Student: What surface does the binder cover on this target, the DNA-binding protein YbaB from Actinoallomurus bryophytorum?

The target sequence is MERSVEQAAGMMRPLQEAMDRFAEITGEGEGADGLIHAAVEASGRVKAVTFNPRIKRLDEKALAGEIVAAVQAAQKDAANKRQEMLTEAIGDSIPFAKNFGVDKALEQIQQIEESFSRSMKQHVEELERIQRTFE

The starting 92-residue minibinder is SNDEREIRRLTRELIRLLEKLARMIKGGASPIAVLKQQLAALKVIKKILYISKRSGKPLPKKLQYALAYAREAIDSGNPDMIEMAAKLLKQT

Modelled complex:
Amino acid sequence: MERSVEQAAGMMRPLQEAMDRFAEITGEGEGADGLIHAAVEASGRVKAVTFNPRIKRLDEKALAGEIVAAVQAAQKDAANKRQEMLTEAIGDSIPFAKNFGVDKALEQIQQIEESFSRSMKQHVEELERIQRTFE
Amino acid sequence: SNDEREIRRLTRELIRLLEKLARMIKGGASPIAVLKQQLAALKVIKKILYISKRSGKPLPKKLQYALAYAREAIDSGNPDMIEMAAKLLKQT
């Protein structure tokens, strides 16, 4: 039980540190061959859209489309950065996650299920013993 | 795809089960109730893994890692770890 608390803290610390850094993530994207730049916060909220002076060569329909493209690219970039940070933090917390395999994962779950089932059987048997004393 | 939609549905269900499990543990729920909830959460993880296995299509790496963490959190019975697992799954 004491070991479990220390083990849990060590398995949470890298994730807490990564999540504390989420606010620092900015996503960046471009449109119109680099003439439009968009920046977004980690949440995907648009932070800035900036234009190269040469943007004046686009009509309004093309401009609107390229702005949307730049913002969407920025949002994808922020999402990718967040996912990479989390994946790295999980790998630091539980290194065996890096060797993922579906069959191995199912085997590990089966072992835990068997342990829980044994514990449940023990609790049920204890309740039945208590119940028999009162009858 | 249908498999992708089902994985998303099962992931949302797993998040719900983990959040409930953490609340039950913090609230002092009985050992039998906690064990039943732990087993229910593991069953959902197995369903997600079986979809990947039968289709031959690997799960996204972010989901693979989050599921491994969730398994460890459920096994630990630590409600803070279980809440973290739910947060990680929400990010996938």
């Amino acid at each position: 039980m004491e070991r479990s608390v220390e083990q849990a803290a060590g398995m949470m610390r890298p994730l807490q540190e990564a999540m504390d850094r989420f606010a620092e993530i900015t996503g960046e994207g471009e449109g119109a061959d680099g003439l439009i730049h968009a920046a977004v916060e980690a949440s995907g909220r648009v932070k800035a859209v900036t234009f190269n002076p040469r943007i004046k060569r686009l009509d309004e329909k093309a401009l609107a489309g390229e702005i949307v493209a730049a913002v969407q690219a920025a949002q994808k970039d922020a999402a990718n950065k967040r996912q990479e940070m989390l994946t790295e933090a999980i790998g630091d917390s539980i290194p065996f996650a890096k060797n993922f395999g579906v069959d191995k994962a199912l085997e590990q779950i089966q072992q835990i299920e068997e342990s829980f089932s044994r514990s449940m059987k023990q609790h049920v048997e204890e309740l039945e013993r208590i119940q028999r004393t009162f009858e | 795809s249908n498999d992708e939609r089902e994985i998303r549905r099962l992931t949302r269900e797993l998040i719900r089960l983990l959040e409930k499990l953490a609340r039950m543990i913090k609230g002092g729920a009985s050992p039998i109730a906690v064990l039943k909830q732990q087993l229910a959460a593991l069953k959902v993880i197995k369903k997600i893994l079986y979809i990947s296995k039968r289709s031959g299509k690997p799960l996204p790496k972010k989901l693979q890692y989050a599921l491994a963490y969730a398994r460890e959190a459920i096994d630990s019975g630590n409600p803070d770890m279980i809440e973290m697992a739910a947060k990680l799954l929400k990010q996938t």

Tutor: It covers a largely nonpolar, helical surface. Binder helix 2 lies along the target from Phe100 to Val124, while helices 3 and 4 reach Ala8 to Met19 and Gln83 to Phe100. All structures and binding effects here are computed, not measured. Mutations are in the binder, and the partners they touch are in the target. Each candidate is compared with the template, the best design so far.

Student: Lys61 touches target Thr87, and Glu72 touches Met11 and Phe96. Does K61S/E72L show enhanced predicted affinity?

Tutor: No, greatly diminished. No reliable pose emerges, so contacts cannot explain the result.

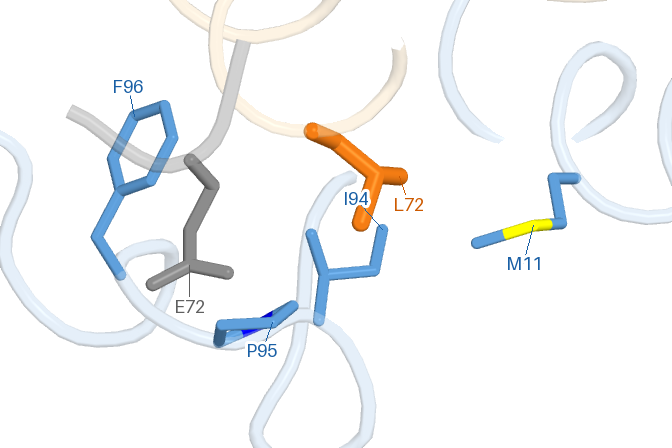
E72L near target Met11, Ile94 and Phe96, with the old side chain gray, the new one orange and target residues blue. Only one of the repeated predictions is pictured each time, with dashes for its possible hydrogen bonds; the text counts only contacts that most of the models share.

Student: Lys53 touches target Val102 and forms a salt bridge with Asp103; Gln64 touches Phe100. Which binds more tightly in the model, K53Y/Q64F or the template?

Tutor: The template, by far. The candidate's placement is uncertain, though two new rings might crowd this region.

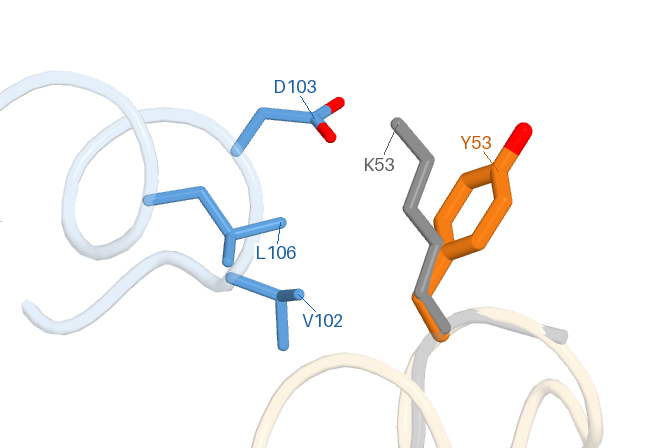
K53Y, overlaid on the earlier pose, near target Val102 and Asp103.

Student: Besides Gln64 on target Phe100, Tyr69 contacts Met11, Leu15 and Ile94, hydrogen-bonding to Met11's backbone. Tell me whether Q64L/Y69I gains or loses predicted affinity.

Tutor: It loses heavily, again without a dependable pose. Both Gln64 replacements fare badly, but neither comes alone.

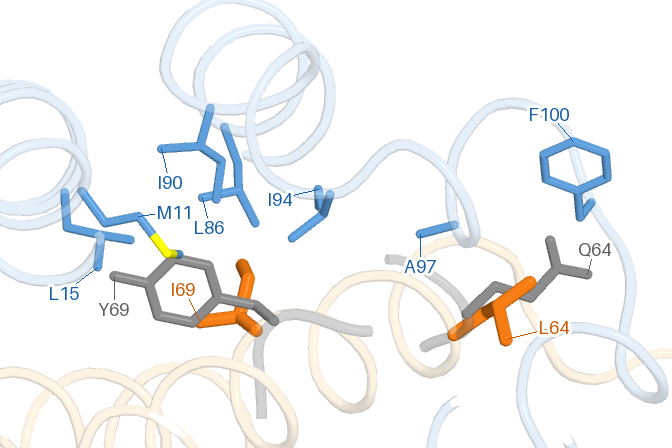
Q64L/Y69I near target Met11, Leu15, Ile94 and Phe100.

Student: Tyr50 rests on target Leu106, beside the Lys53 bridge to Asp103. Would Y50R/K53Q be a gain or a loss?

Tutor: Neither, by the prediction. Arg50 only grazes Leu106, while Gln53 keeps Val102 and hydrogen-bonds to Asp103. A neutral polar group can apparently stand in for the charge.

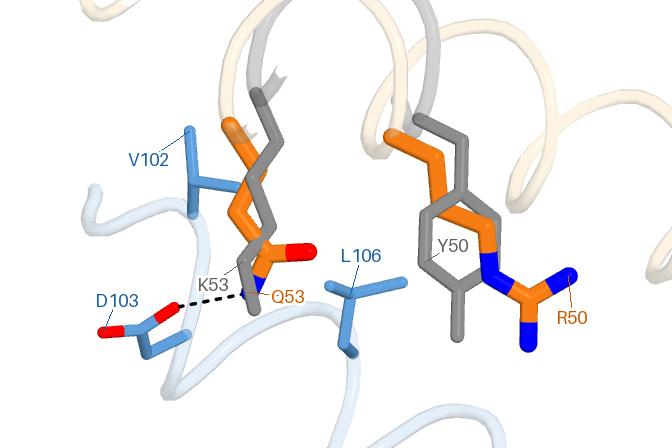
Y50R/K53Q near target Val102, Asp103 and Leu106.

Student: Arg71 hydrogen-bonds to target Gln108 and touches Ile109 and Ile112; Met84 meets Leu15, Gln16 and Met19. Would R71W/M84V likely compromise the binder's hold?

Tutor: Yes, severely, the model suggests. It finds no convincing pose, so excess bulk at 71 or lost reach at 84 are only guesses.

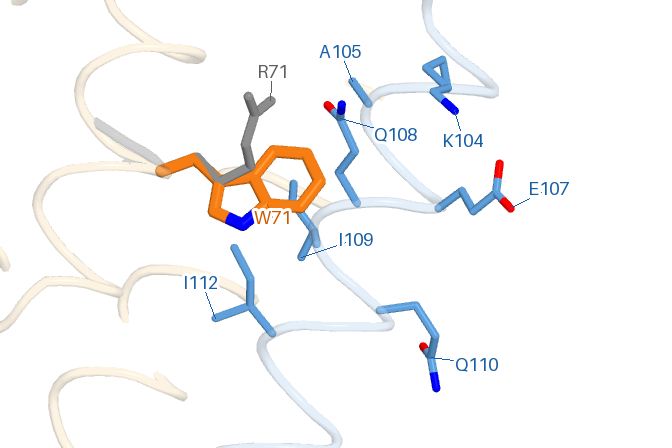
R71W, overlaid on the earlier pose, near target Gln108, Ile109 and Ile112.

Student: Met81 contacts target Ala8, Met11 and Met12, and Thr92 brushes Gln83. Classify binding with M81F/T92I as increased, decreased or unchanged.

Tutor: Essentially unchanged in the prediction. Phe81 trades Met11 for Ala9, and Ile92 skims Leu86. One nonpolar contact seems to replace another.

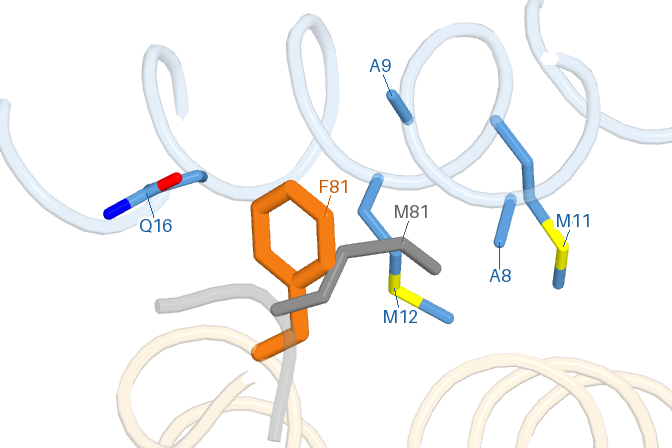
M81F near target Ala8, Ala9, Met11 and Met12.

Student: Arg71 sits against target Gln108, Ile109 and Ile112. Gln91 touches Leu86 and hydrogen-bonds to Arg82 and, through a backbone bond, Gln83. Does R71I/Q91M enhance predicted affinity?

Tutor: Yes, and it becomes the template. Ile71 keeps Gln108 and Ile109, and Met91 keeps Leu86, though their hydrogen bonds go. Binder Leu67 and Ala68 pick up target Phe100 and Phe96. Burying polar groups costs them their water, so nonpolar replacements may suit these oily patches, but the credit belongs to the pair.

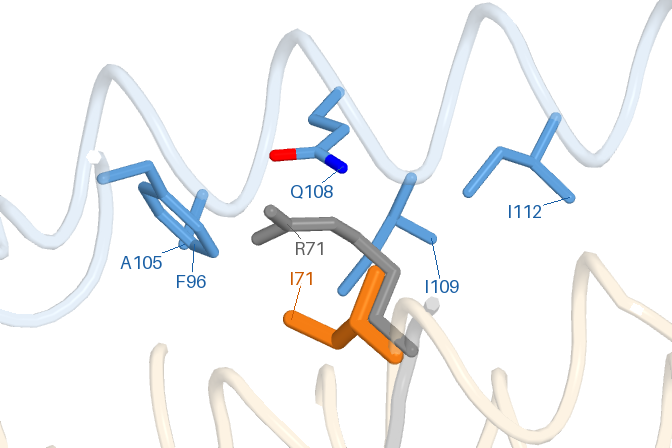
R71I near target Phe96, Gln108, Ile109 and Ile112.

Student: Leu35 lies on target Phe116, Ser119 and Met120, and Lys62 on Gln83. Which binds more tightly, L35K/K62F or the new template?

Tutor: Neither; their predictions look equivalent. Lys35 retains Phe116 and Met120, while Phe62 reaches Arg82 and Leu86 and makes a backbone hydrogen bond with Gln83. Opposing effects could be cancelling.

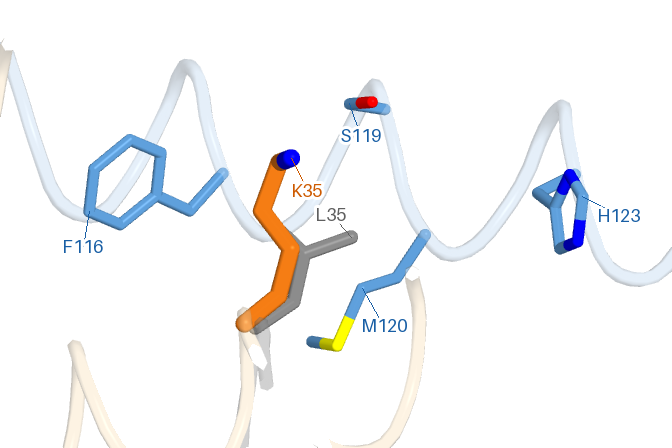
L35K near target Phe116, Ser119 and Met120.

Student: Lys62 touches target Gln83, and Tyr65 covers Thr87, Ile90 and Ala97. Tell me whether K62N/Y65R gains or loses affinity.

Tutor: It loses predicted affinity. Asn62 adds Leu86, and Arg65 hydrogen-bonds to Thr87's backbone but leaves Ala97. A flexible, charged chain may fill this spot less well than a ring.

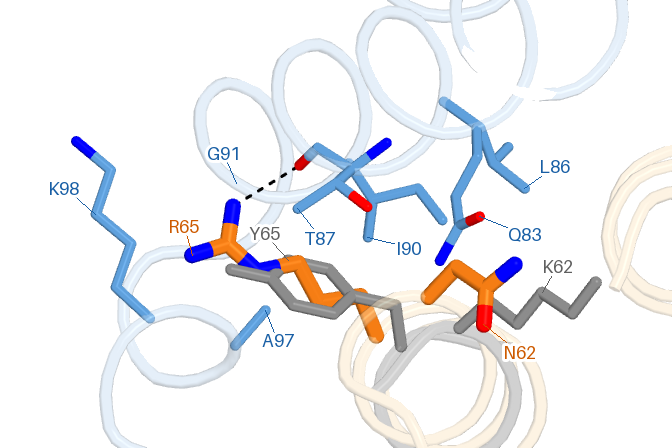
K62N/Y65R near target Gln83, Leu86, Thr87 and Ile90.

Student: With Tyr65 on that same patch and Met91 on target Leu86, would Y65S/M91L be a gain or a loss?

Tutor: A predicted loss. Leu91 adds Met19 and Phe22, but Ser65 hardly reaches Ile90, Ile94 or Ala97. Serine plausibly leaves a gap that the extra packing cannot repay.

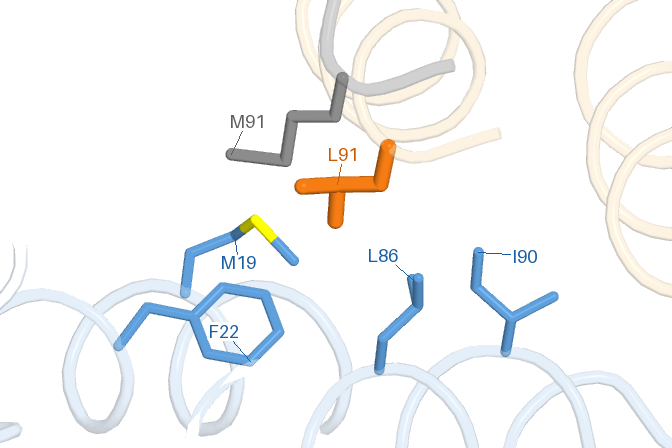
M91L near target Met19, Phe22 and Leu86.

Student: Glu72 now touches target Met11 and Ile94 and hydrogen-bonds to Gln108; Met81 meets Ala8, Met11 and Met12. Would E72P/M81I compromise the hold?

Tutor: Yes, the modelled hold weakens. Pro72 faces Ser4, Val5 and Ala8 instead, and Ile81 touches Ala9 and Met12. Both abandon Met11, and proline, lacking a backbone NH, may distort helix 3.

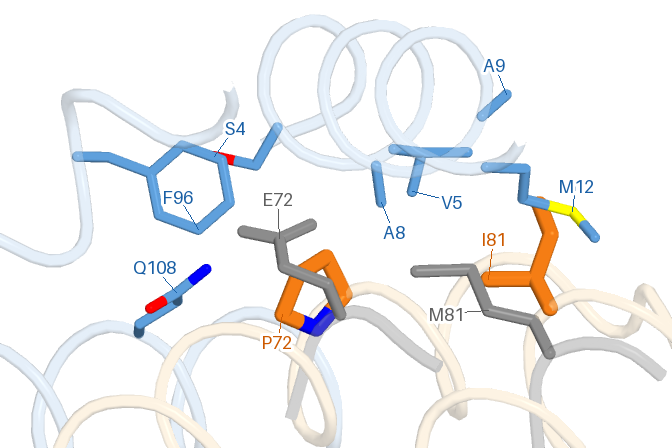
E72P/M81I near target Ser4, Val5, Ala8 and Met12.

Student: Ala68 nestles against target Phe96, Ala97 and Phe100, and Ser76 has a backbone hydrogen bond with Ser4. How would you classify binding with A68Q/S76L?

Tutor: Decreased, as computed. Gln68 hydrogen-bonds to Gln108 but loses both phenylalanines, and Leu76 touches Ala8. That aromatic nook probably prefers something small and nonpolar.

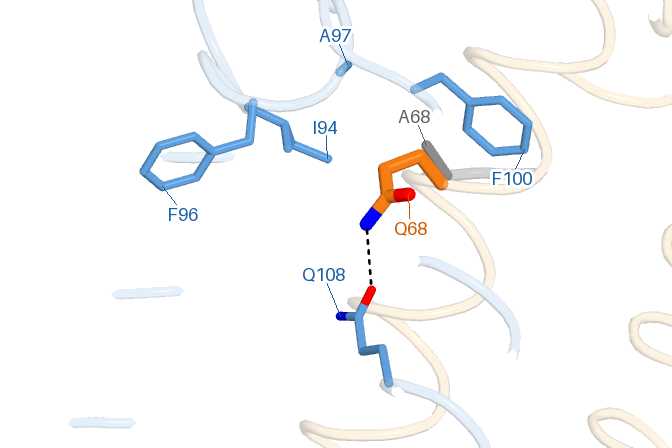
A68Q near target Phe96, Ala97, Phe100 and Gln108.

Student: Lys62 still meets target Gln83, and Tyr65 meets Thr87, Ile90 and Ala97. Does K62F/Y65H show enhanced predicted affinity?

Tutor: Yes, so both mutations join the template. Phe62 spans Gln83 and Leu86, and His65 keeps all three of tyrosine's partners. A smaller ring may fit while phenylalanine adds nonpolar packing. K62F brought no net gain alongside L35K, so neither mutation earns sole credit.

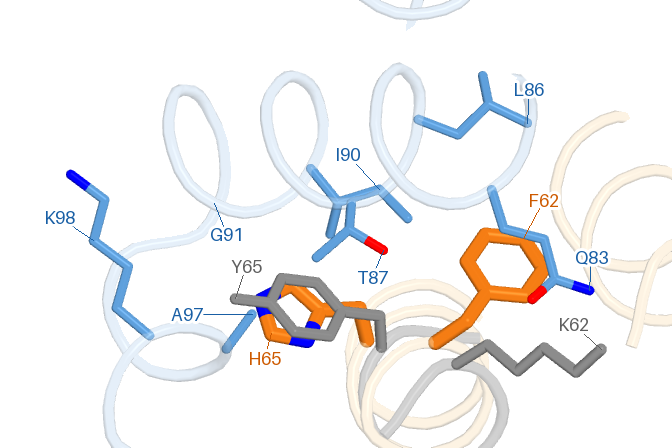
K62F/Y65H near target Gln83, Leu86, Thr87, Ile90 and Ala97.

Student: Leu42 contacts target Ile109, Ile112 and Phe116; Asp75 touches Ile112 and now forms a salt bridge with Arg3. Which binds more tightly, L42F/D75W or the template?

Tutor: The template, by a wide predicted margin. Phe42 adds Glu113 and Trp75 adds Phe116, but the bridge disappears and binder Ile74 loses Phe116. The rings may overfill an already packed region.

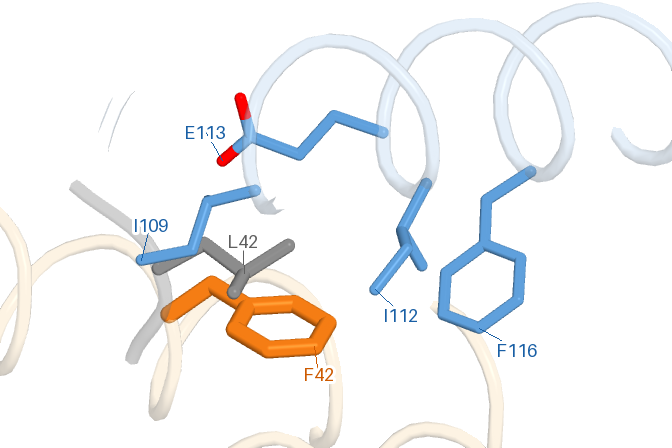
L42F near target Ile109, Ile112, Glu113 and Phe116.

Student: Met84 touches target Leu15 and Met19, and Leu88 touches Leu15, Leu86 and Ile90. Tell me whether M84V/L88F gains or loses affinity.

Tutor: The model shows a large loss. Val84 swaps Met19 for Met12, and Phe88 loses Ile90. Everything stays nonpolar, so shape probably matters. Both M84V candidates fall sharply, although neither isolates it.

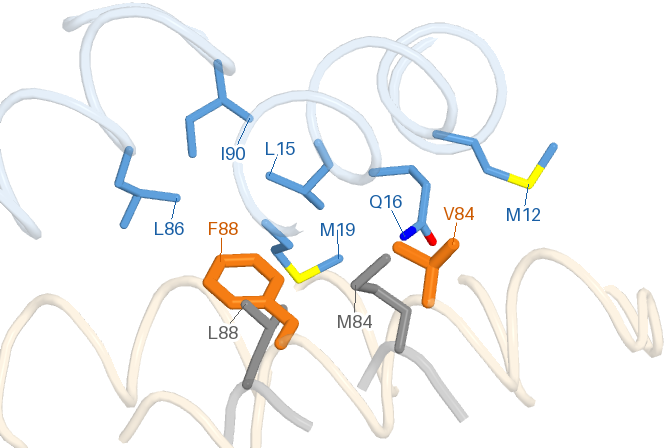
M84V/L88F near target Met12, Leu15, Met19 and Ile90.

Student: His65 covers target Thr87, Ile90 and Ala97, and Asp75 pairs with Arg3. Would H65Q/D75Q be a gain or a loss?

Tutor: A loss, in the calculation. Gln65 gains Leu86 and a hydrogen bond to Thr87 but leaves Ile90 and Ala97. Gln75 keeps only Ile112. Losing the ring or the charge could be responsible.

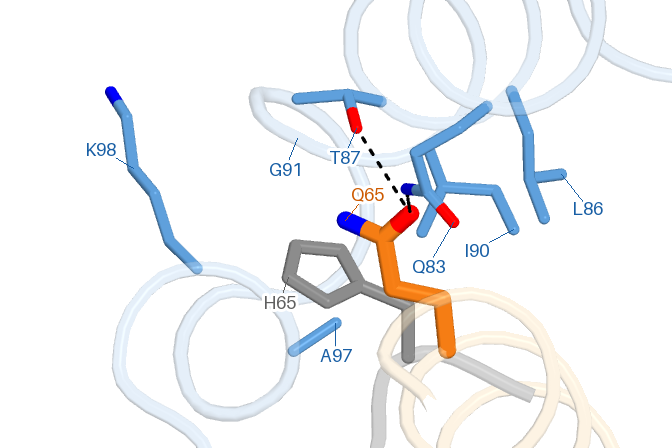
H65Q near target Leu86, Thr87, Ile90 and Ala97.

Student: Ser52 grazes target Val102. Glu72 now bridges to Arg3, hydrogen-bonds to Gln108 and touches Ile94 and Phe96. Would S52R/E72W compromise the hold?

Tutor: Yes, the expected hold is far weaker. Arg52 stays marginal. Trp72 spreads over Ser4, Gln7, Ala8, Met11 and Ser93 to Pro95, yet drops both polar links. Broad contact apparently cannot replace them.

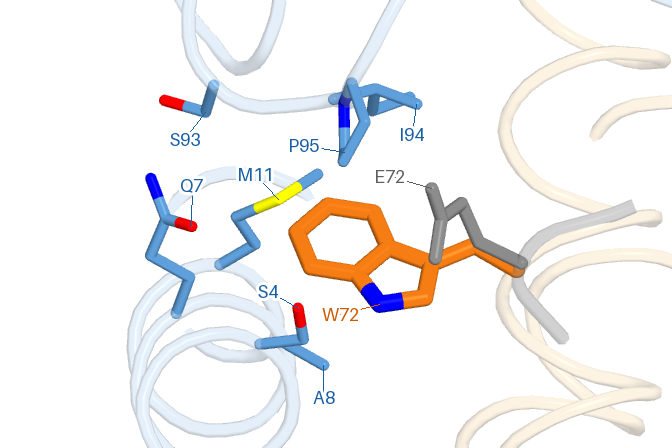
E72W near target Ser4, Ala8, Met11 and Ile94.

Student: Lys46 lies along target Leu106 and Ile109 and forms a salt bridge with Glu113; Phe62 covers Gln83 and Leu86. Classify binding with K46Y/F62A.

Tutor: Predicted binding is greatly decreased. Tyr46 keeps only Leu106, and Ala62 only Leu86. Lysine likely suits its site by offering both a nonpolar stem and a charged tip, though the lost ring may matter too.

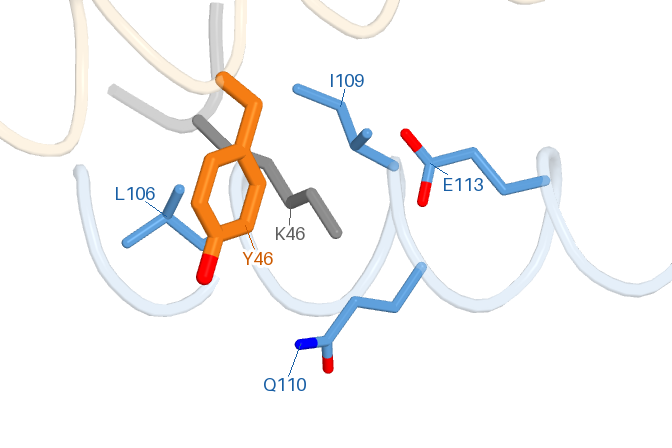
K46Y near target Leu106, Ile109 and Glu113.

Student: Tyr69 touches target Met11, Leu15 and Ile94, and Asp75 meets Arg3 and Ile112. Does Y69F/D75K enhance predicted affinity?

Tutor: No, it diminishes it. Phe69 keeps the same partners, while Lys75 loses Arg3 and reaches Met1 and Val5. The charge reversal is a plausible cause, though tyrosine's missing hydroxyl cannot be excluded.

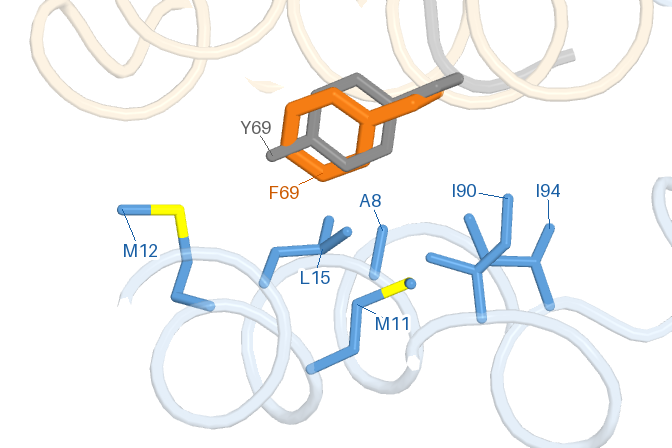
Y69F near target Met11, Leu15 and Ile94.

Student: Which design is best overall?

Tutor: The one carrying K62F/Y65H/R71I/Q91M, with a confidently modelled interface and far better predicted binding than the start.

Its sequence is SNDEREIRRLTRELIRLLEKLARMIKGGASPIAVLKQQLAALKVIKKILYISKRSGKPLPKFLQHALAYAIEAIDSGNPDMIEMAAKLLKMT

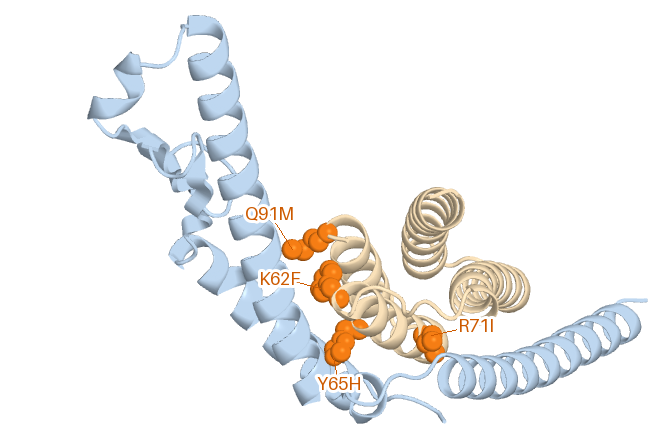
The final complex, with the target pale blue, the binder pale orange and the mutated side chains as orange spheres.

Student: So what does this target want from a binder?

Tutor: The predictions favor snug nonpolar packing, with the caution that every mutation came paired. Binder Leu35, Leu39, Leu42 and Leu49 line the target from Phe100 to Met120, and Met81, Met84 and Leu88 cover Ala8 to Met19. They favor a ring at 65 over target Ile90 and Ala97, Phe62 and Met91 around Leu86, small Ala68 against the phenylalanines, Tyr69 on Leu15, and compact Ile71 by Ile109.

They also favor keeping binder Lys46 opposite target Glu113, and acidic Glu72 and Asp75 near Arg3. Binder positions 35, 50, 53, 81 and 92 tolerate some substitution. The predictions discourage bulky rings at 42, 71, 72, 75 and 88, valine at 84, proline at 72, and replacements at 65 or 68 that buy a hydrogen bond at the expense of nonpolar packing.